The target is an S-layer homology domain-containing protein from Actinomycetes, possibly a single domain of it.

Target sequence: MSKPFCAGFVDDAAPPWQGDVKPTDPYHKEITWLADTGISTGWDDGTFRPWEPINRDAMAAFLYRMAGEPTWDAPAASPFVDVTTKTAFYDEITWLADAGISKGWNDKTYRPLDAINRDAMAAFLYRFVDNLGVPQVVG

Starting minibinder sequence: MDDDDDDDDDDESALREAARYFFENIIKRMSSPEEAIEYIMRAAEDLPPGFGAWFLKLFLRVLR

Predicted complex (target, then binder):
Amino acid sequence: MSKPFCAGFVDDAAPPWQGDVKPTDPYHKEITWLADTGISTGWDDGTFRPWEPINRDAMAAFLYRMAGEPTWDAPAASPFVDVTTKTAFYDEITWLADAGISKGWNDKTYRPLDAINRDAMAAFLYRFVDNLGVPQVVG
Amino acid sequence: MDDDDDDDDDDESALREAARYFFENIIKRMSSPEEAIEYIMRAAEDLPPGFGAWFLKLFLRVLR
């Protein structure tokens, strides 16, 4: 049985390995605190499932929050054929596209419920930093 | 035949590099790494379980 490796701290307490997280790491306390508090709340059934795939709609919400939830007037008509104004995270998805972080596909889909792949994840993170520059407001 | 060197290290390396770029940008804005971690975790709070922990684990691997 392979453990789900994004498990909330199979930290040093379950030592099949010498630790992604050691007591001497500068963030050890914060990681342990996060696991204990359940800040990353689980699904409706109350379980913690860190191995679940990350969907593209959740990624849009994450980056929107990372940007400080900027004021955004989402368009009244969706730019994506598979996203409507009733789609969860509609505001965040349309913001992400407007910010140039996600472009969607040539068929005009966003695919909000697809798991984000590693290439898209890397692109989103780079574009977030490059396009917004929010943390680096330099005079 | 060995695939040890031929695993998809390009994907992992690109993600690690992007994660480093992302985390360093956030840390530069914060008073401490602890604040940067908390900022990331708050942004992930209502998202699927493991979202924040996955990024935090990636972050720690980048730091070594």
């Amino acid at each position: 049985m392979s453990k789900p490796f994004c498990a909330g701290f199979v930290d040093d307490a379950a030592p099949p390995w010498q630790g992604d997280v050691k007591p001497t790491d500068p963030y050890h306390k914060e990681i342990t605190w996060l696991a204990d508090t359940g800040i990353s709340t689980g699904w409706d059934d109350g379980t913690f499932r860190p191995w679940e795939p990350i969907n593209r709609d959740a990624m849009a919400a994450f980056l929107y929050r990372m940007a400080g939830e900027p004021t955004w007037d989402a368009p009244a008509a969706s730019p994506f054929v598979d996203v409507t104004t009733k789609t969860a995270f509609y505001d965040e998805i349309t913001w992400l596209a407007d910010a140039g972080i996600s472009k969607g596909w040539n068929d005009k889909t966003y695919r909000p419920l697809d798991a984000i792949n590693r290439d898209a994840m890397a692109a989103f993170l780079y574009r977030f930093v490059d396009n917004l520059g929010v943390p680096q407001v330099v005079g | 035949m060995d695939d040890d060197d031929d695993d998809d290290d390009d994907d992992e390396s690109a993600l690690r590099e992007a994660a480093r770029y992302f985390f360093e940008n956030i840390i530069k804005r914060m008073s401490s790494p602890e604040e940067a971690i908390e900022y990331i975790m708050r942004a992930a709070e209502d998202l699927p379980p493991g979202f924040g922990a996955w990024f935090l684990k990636l972050f720690l691997r980048v730091l070594r």

All structures and outcomes described here are computed predictions, plausible but never verified by measurement.

## Design 1: G50D+L56F+K57I

G50D+L56F+K57I left the binder's predicted hold looser than that of the starting design, which remained the running best. In the binder's third helix, D50 reached target W43 but brought a negative charge close to target E52. F56 kept the leucine's contact with target L34 and traded target I31 for E30 and W33, while I57 newly met target Y27 and I31. The binder shifted, gaining some contacts elsewhere but pulling its L60 off target I31 and its L63 off target Y27. Those losses and the charge repulsion may have outweighed the gains.

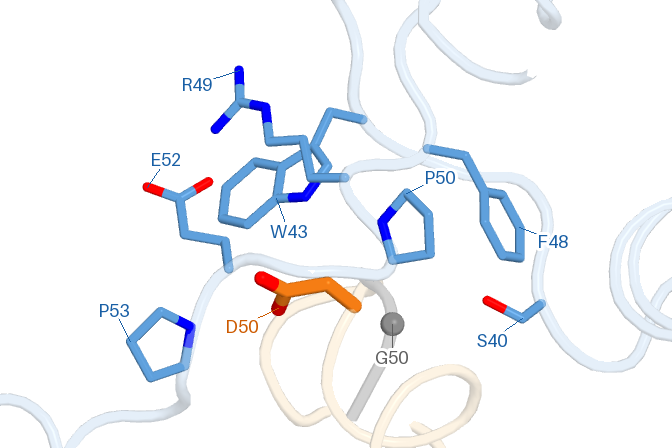
G50D is shown with the old residue in gray, the new one in orange, and target residues including W43, P50 and E52 in blue. These views use one predicted model apiece and draw its polar contacts as dashes; the text follows the consensus of the predictions, so the two can differ.

## Design 2: I26V+A44V

I26V+A44V made predicted binding far weaker. Binder I26 had rested against target M66, and binder A44 against target F62. The variant could not be placed reliably on the target, so its contacts are unknown. Both changes look mild, but valine shortens one side chain and adds a branch to the other, and either could have spoiled a close hydrophobic fit.

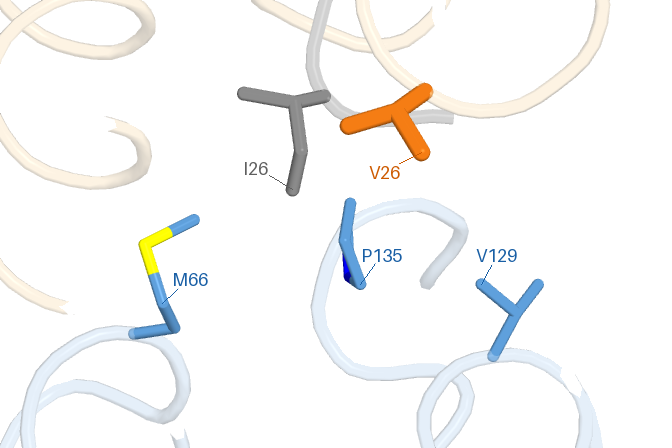
I26V is overlaid on the earlier pose, beside target M66, V129 and P135.

## Design 3: A18Y+R29F

According to the structural model, A18Y+R29F greatly decreased binding. The methyl group of binder A18 had nestled among target A122, L125 and Y126, while binder R29 lay against target V134. No dependable arrangement emerged for the variant. A tyrosine may have been too large for the alanine's space, although its effect cannot be separated from that of R29F.

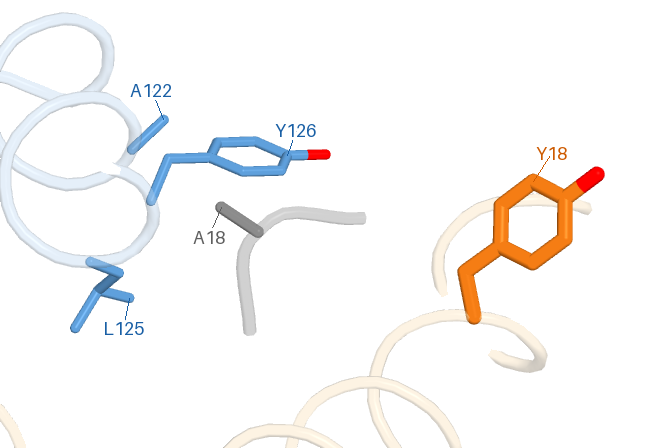
A18Y is laid onto the earlier pose among target A122, L125 and Y126.

## Design 4: F22M+Y39R+F55Y

For the F22M+Y39R+F55Y variant, binding was predicted to deteriorate sharply. Binder F22 had filled a hydrophobic site formed by target F62, L63, M66, L125, F128 and V129, and methionine no longer reached F62 or L63. At binder position 55, tyrosine kept target F62 and L125 but lost M59 and M121, perhaps because its hydroxyl suited such oily surroundings poorly. Binder R39 preserved both the contact with target M66 and the hydrogen bond to its backbone, so the phenylalanine replacements were the likelier causes.

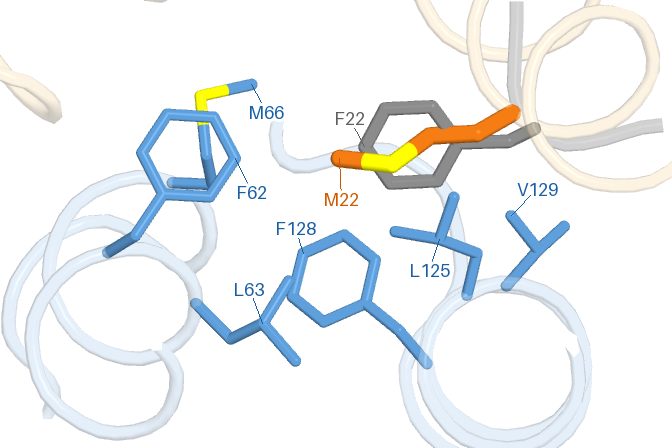
F22M is shown with target F62, L63, M66, L125, F128 and V129.

## Design 5: R29K+P33D

In the R29K+P33D variant, the binder's modelled hold was far weaker. Binder R29 had leaned on target V134, and binder P33, in the second helix, had only grazed target Y27. The variant's position on the target was uncertain, and these modest contacts do not explain so large a loss.

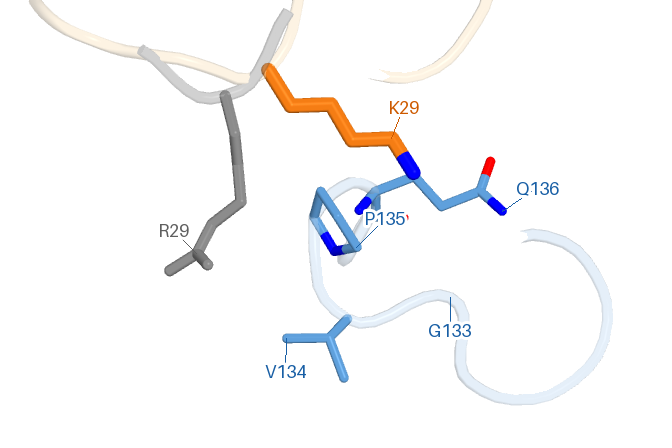
R29K is superimposed on the earlier pose near target V134, P135 and Q136.

## Design 6: E45F+L56E

E45F+L56E left the computed hold much looser than that of the running best, with no trustworthy pose to inspect. Binder L56 had sat against target I31 and L34, where a glutamate would have to shed water without receiving a compensating charge. That is one plausible cause, but the replacement of binder E45, a loop residue that had brushed target R65, may also have mattered.

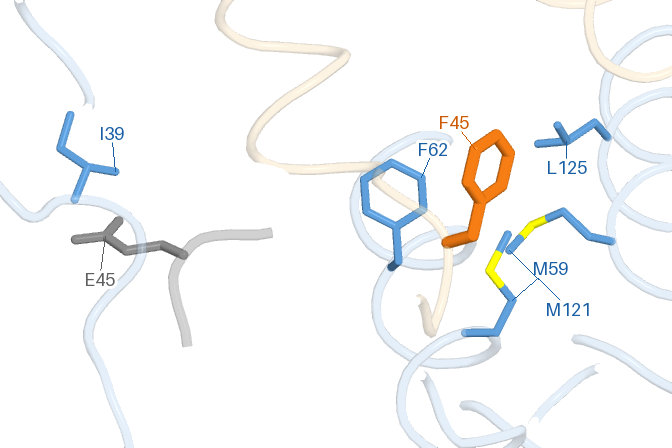
E45F is overlaid on the earlier pose, with target I39, M59, F62, M121 and L125 drawn.

## Design 7: N25V+R29K

N25V+R29K made predicted binding essentially no different, and the starting design stayed the running best. Binder V25 kept the asparagine's contact with target V129 and added target V134, which binder K29 had released. The pose shifted, bringing binder A53 into a backbone hydrogen bond with target T41 and binder K57 against target F48. Gains and losses apparently balanced, and R29K was tolerated in this company.

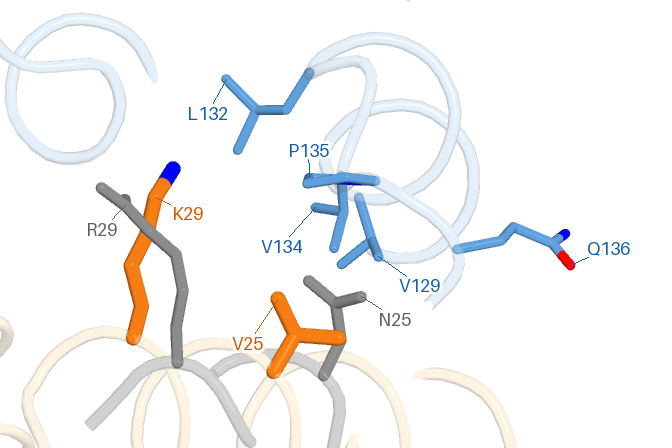
N25V+R29K is shown near target V129, L132, V134 and P135.

## Design 8: R29K+E45L

The structural model indicated that R29K+E45L greatly decreased binding. Binder R29 had contacted target V134 and binder E45 had skimmed target R65, but the variant found no convincing placement. Since design 7 tolerated R29K, suspicion falls on E45L, unless N25V had been compensating there. The faint contact made by binder E45 offers no clear mechanism.

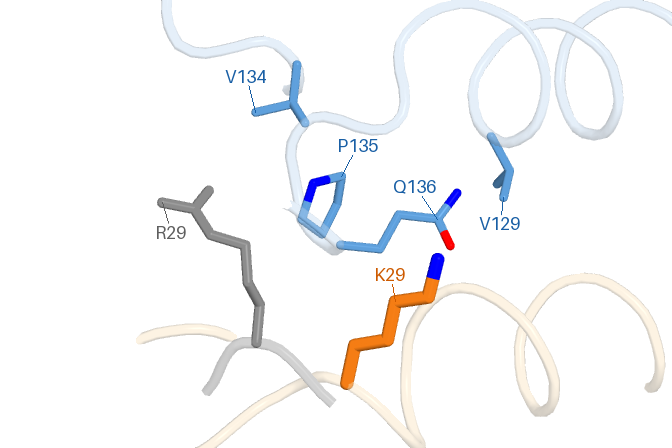
R29K is laid onto the earlier pose beside target V129, V134, P135 and Q136.

## Design 9: I26P+E45S

For the I26P+E45S variant, expected binding deteriorated severely, and the complex could not be modelled with confidence. Proline lacks the backbone NH that helical hydrogen bonding requires, so it may have distorted the binder's first helix where I26 had met target M66. Serine also removed the negative charge of binder E45 near target R65.

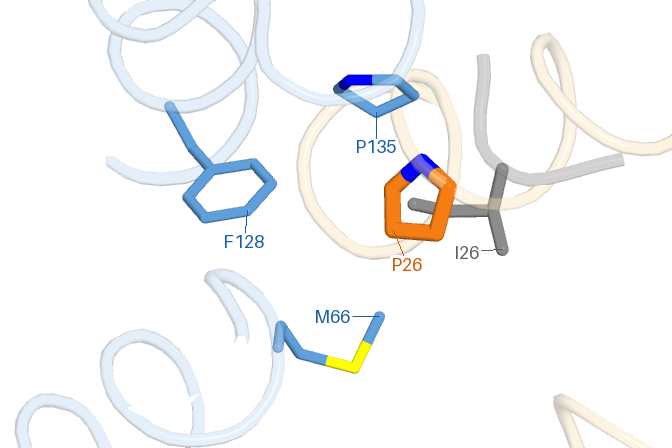
I26P is overlaid on the earlier pose near target M66, F128 and P135.

## Design 10: D11R+I40Y+A43W

In the D11R+I40Y+A43W variant, the predicted hold was much weaker, and no reliable pose remained. D11R could in principle have relieved repulsion from target D119, but it placed a positive charge where the aspartate had touched target R118. Binder I40 and A43 had both fitted against target F62 and M66, with the backbone of A43 hydrogen-bonded to target R65. Large aromatic rings there may have pushed the helices apart.

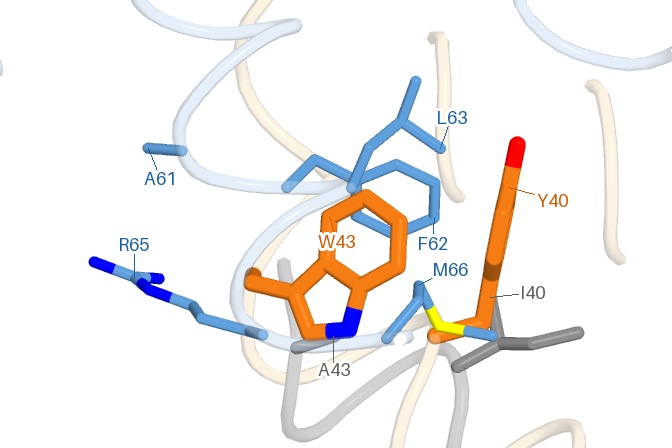
I40Y+A43W is superimposed on the earlier pose beside target F62, R65 and M66.

## Design 11: I26K+P49M+F51Y

I26K+P49M+F51Y left the modelled hold far looser than that of the running best, with the binder's placement unresolved. Lysine introduced a charge where binder I26 had met target M66, and tyrosine added a hydroxyl where binder F51 had lain among target I54, A58, M59 and F62. Binder P49 had made no lasting contact. Added polarity at either hydrophobic site could account for the result.

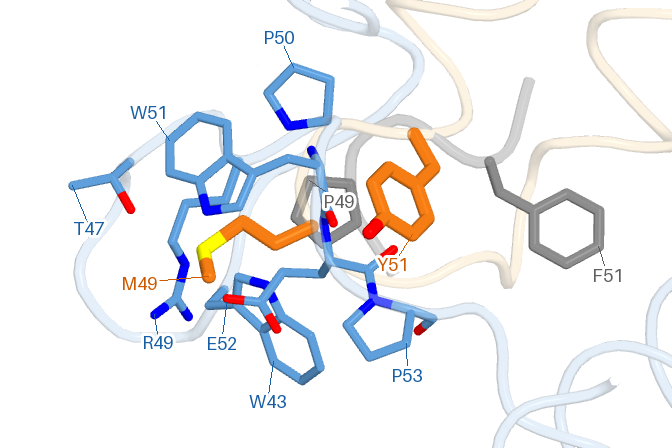
P49M+F51Y is laid onto the earlier pose near target W43, R49, P50 and E52.

## Design 12: E34K+F55Q

E34K+F55Q made computed binding far weaker and gave no credible complex. Binder E34 had only skirted target P26 and Y27, whereas binder F55 had been surrounded by target M59, F62, M121 and L125. Exchanging that ring for a polar amide was the likelier problem, in keeping with the contacts that tyrosine lost in design 4.

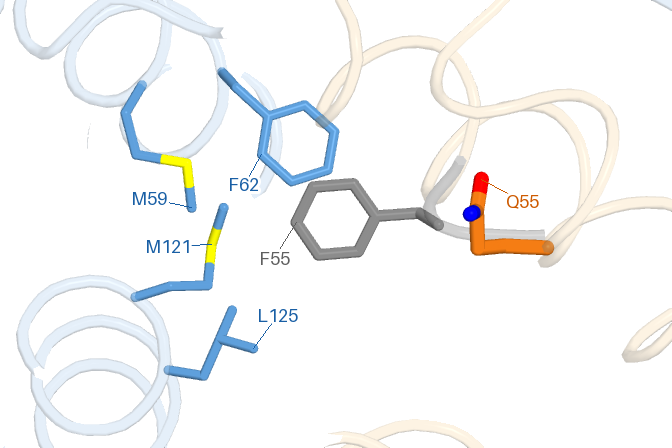
F55Q is overlaid on the earlier pose among target M59, F62, M121 and L125.

## Design 13: D2L+Y21R+Y39R

According to the structural model, D2L+Y21R+Y39R increased binding, and all three changes were carried into the new running best. Binder R21 lay along target Y126 and V129 as tyrosine had, but turned a hydrogen bond with target D130 into a salt bridge. Arginine suits such a site because its stem can pack while its tip pairs with an acid.

Binder R39 retained the tyrosine's interactions with target M66, and binder position 2 had no steady contact before or after. As the pose shifted, binder N25 and R29 gained hydrogen bonds to the backbone of target V134, while binder F22 lost target M66. The salt bridge is an attractive explanation, though no design isolated it.

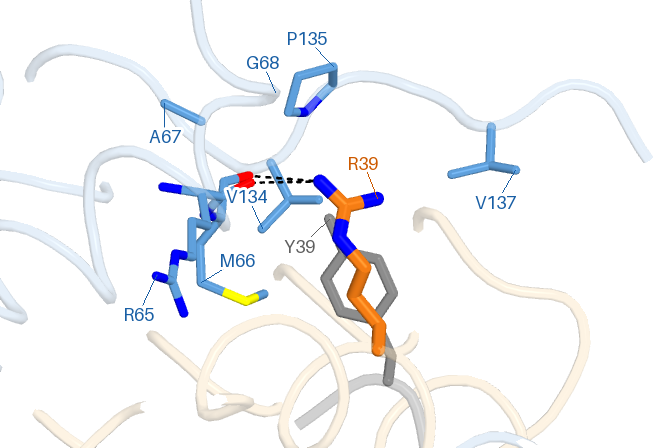
Y39R is shown beside target R65, M66, A67 and G68.

## Design 14: L15I+A18G+P49H

For the L15I+A18G+P49H variant, binding was expected to deteriorate relative to the new running best. Binder I15 kept target R118 and M121 but lost A122. Binder A18 had pressed against target A122 and Y126, whereas glycine merely brushed target L125 and Y126. Neither residue at binder position 49 engaged the target steadily. Thinner packing around target A122, perhaps with glycine's tendency to loosen helices, probably contributed.

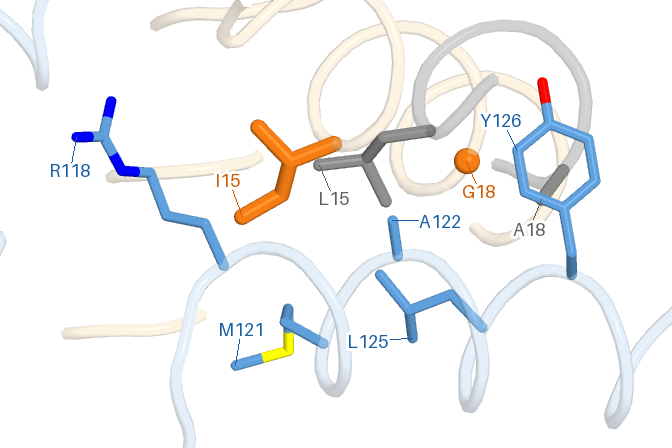
L15I+A18G is shown with target R118, M121, A122, L125 and Y126.

## Design 15: A18R+E45Q+L63S

In the A18R+E45Q+L63S variant, the binder's predicted hold was far weaker. Binder R18 still touched target A122 and Y126, but the pose moved, and binder R21 lost target Y126, V129 and the D130 salt bridge. The longer side chain at position 18 may have levered its neighbor away. Binder Q45 also lost the backbone hydrogen bond that E45 made to target R65 in the running best, and binder S63 gave up the leucine's contact with target Y27.

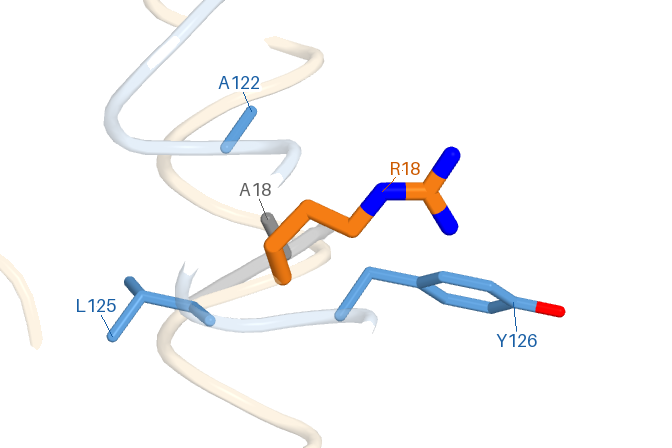
A18R is shown near target A122, L125 and Y126, with the old binder laid onto the new pose.

## Design 16: D4P+F51W

D4P+F51W left the predicted hold tighter, and both changes joined the running best. Binder F51 had contacted target I54, A58, M59 and F62. Tryptophan kept target I54, exchanged the others for target P50 and M121, and hydrogen-bonded to the backbone of target E52. Its ring carries an NH donor that phenylalanine lacks.

In the shifted pose, binder A18 regained target L125 and binder F22 regained target M66, while binder R21 bonded to the backbone of target Y126. Losses included the bond from binder R29 to target V134. Binder position 4 made no steady contact, so F51W is the likelier contributor, although an indirect effect of D4P remains possible.

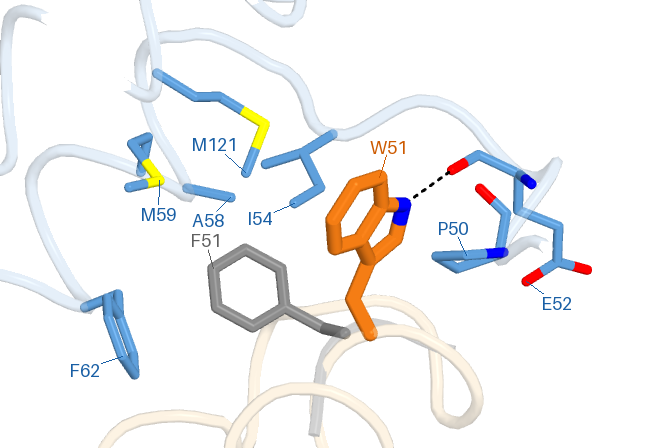
F51W is shown among target residues including P50, E52, I54, F62 and M121.

## Design 17: M1G+D46L

M1G+D46L made no appreciable difference to modelled binding, and neither change was kept. Binder D46 had formed a salt bridge with target R65 and touched target F89. Leucine instead lay against target A61, R65 and F89, and the backbone hydrogen bond to target R65 passed from binder A43 to binder R42. Packing may have compensated for the lost charge pair. Binder position 1 had no stable contact in either form.

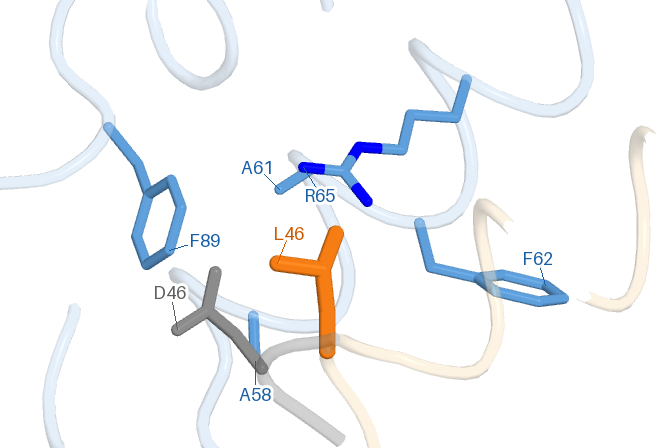
D46L is shown beside target A61, R65 and F89.

## What the target wants

The overall best was design 16, which carried D2L+D4P+Y21R+Y39R+F51W. It was predicted to bind far better than the starting design, and its interface was modelled with confidence.

Final sequence: MLDPDDDDDDDESALREAARRFFENIIKRMSSPEEAIERIMRAAEDLPPGWGAWFLKLFLRVLR

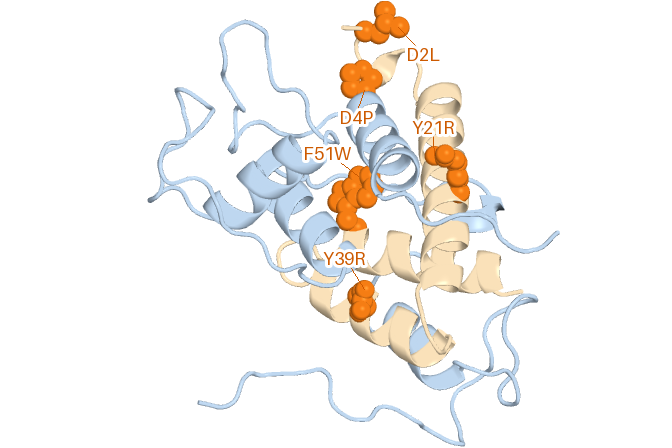
The whole final complex is shown with the target in pale blue, the binder in pale orange, and side chains that differ from the start as orange spheres.

The predictions favor a close hydrophobic fit over target F62, M66 and the helix running from M121 to V129. On the binder, that means phenylalanine at 22 and 55, aliphatic side chains at L15, I26 and I40, and small alanines at 18, 43 and 44. Binder L56 and L60 extend the nonpolar contact to target L34 and I31.

Around that core, the predictions favor side chains that both pack and make a polar bond: binder R21 paired with target D130, binder W51 bonded to the backbone of target E52, and arginine or tyrosine at binder position 39 reaching the backbone of target M66. Binder position 46 appeared to accept either aspartate or leucine.

Because changes always came in groups, these preferences are inferences. The predictions argue against added bulk at binder positions 18, 40 and 43, glycine at 18, loss of the ring at 22, proline at 26, and polar or charged groups at 26, 55 and 56. They also favor keeping binder E45, since every design that replaced it fared far worse, for reasons its contacts do not fully explain.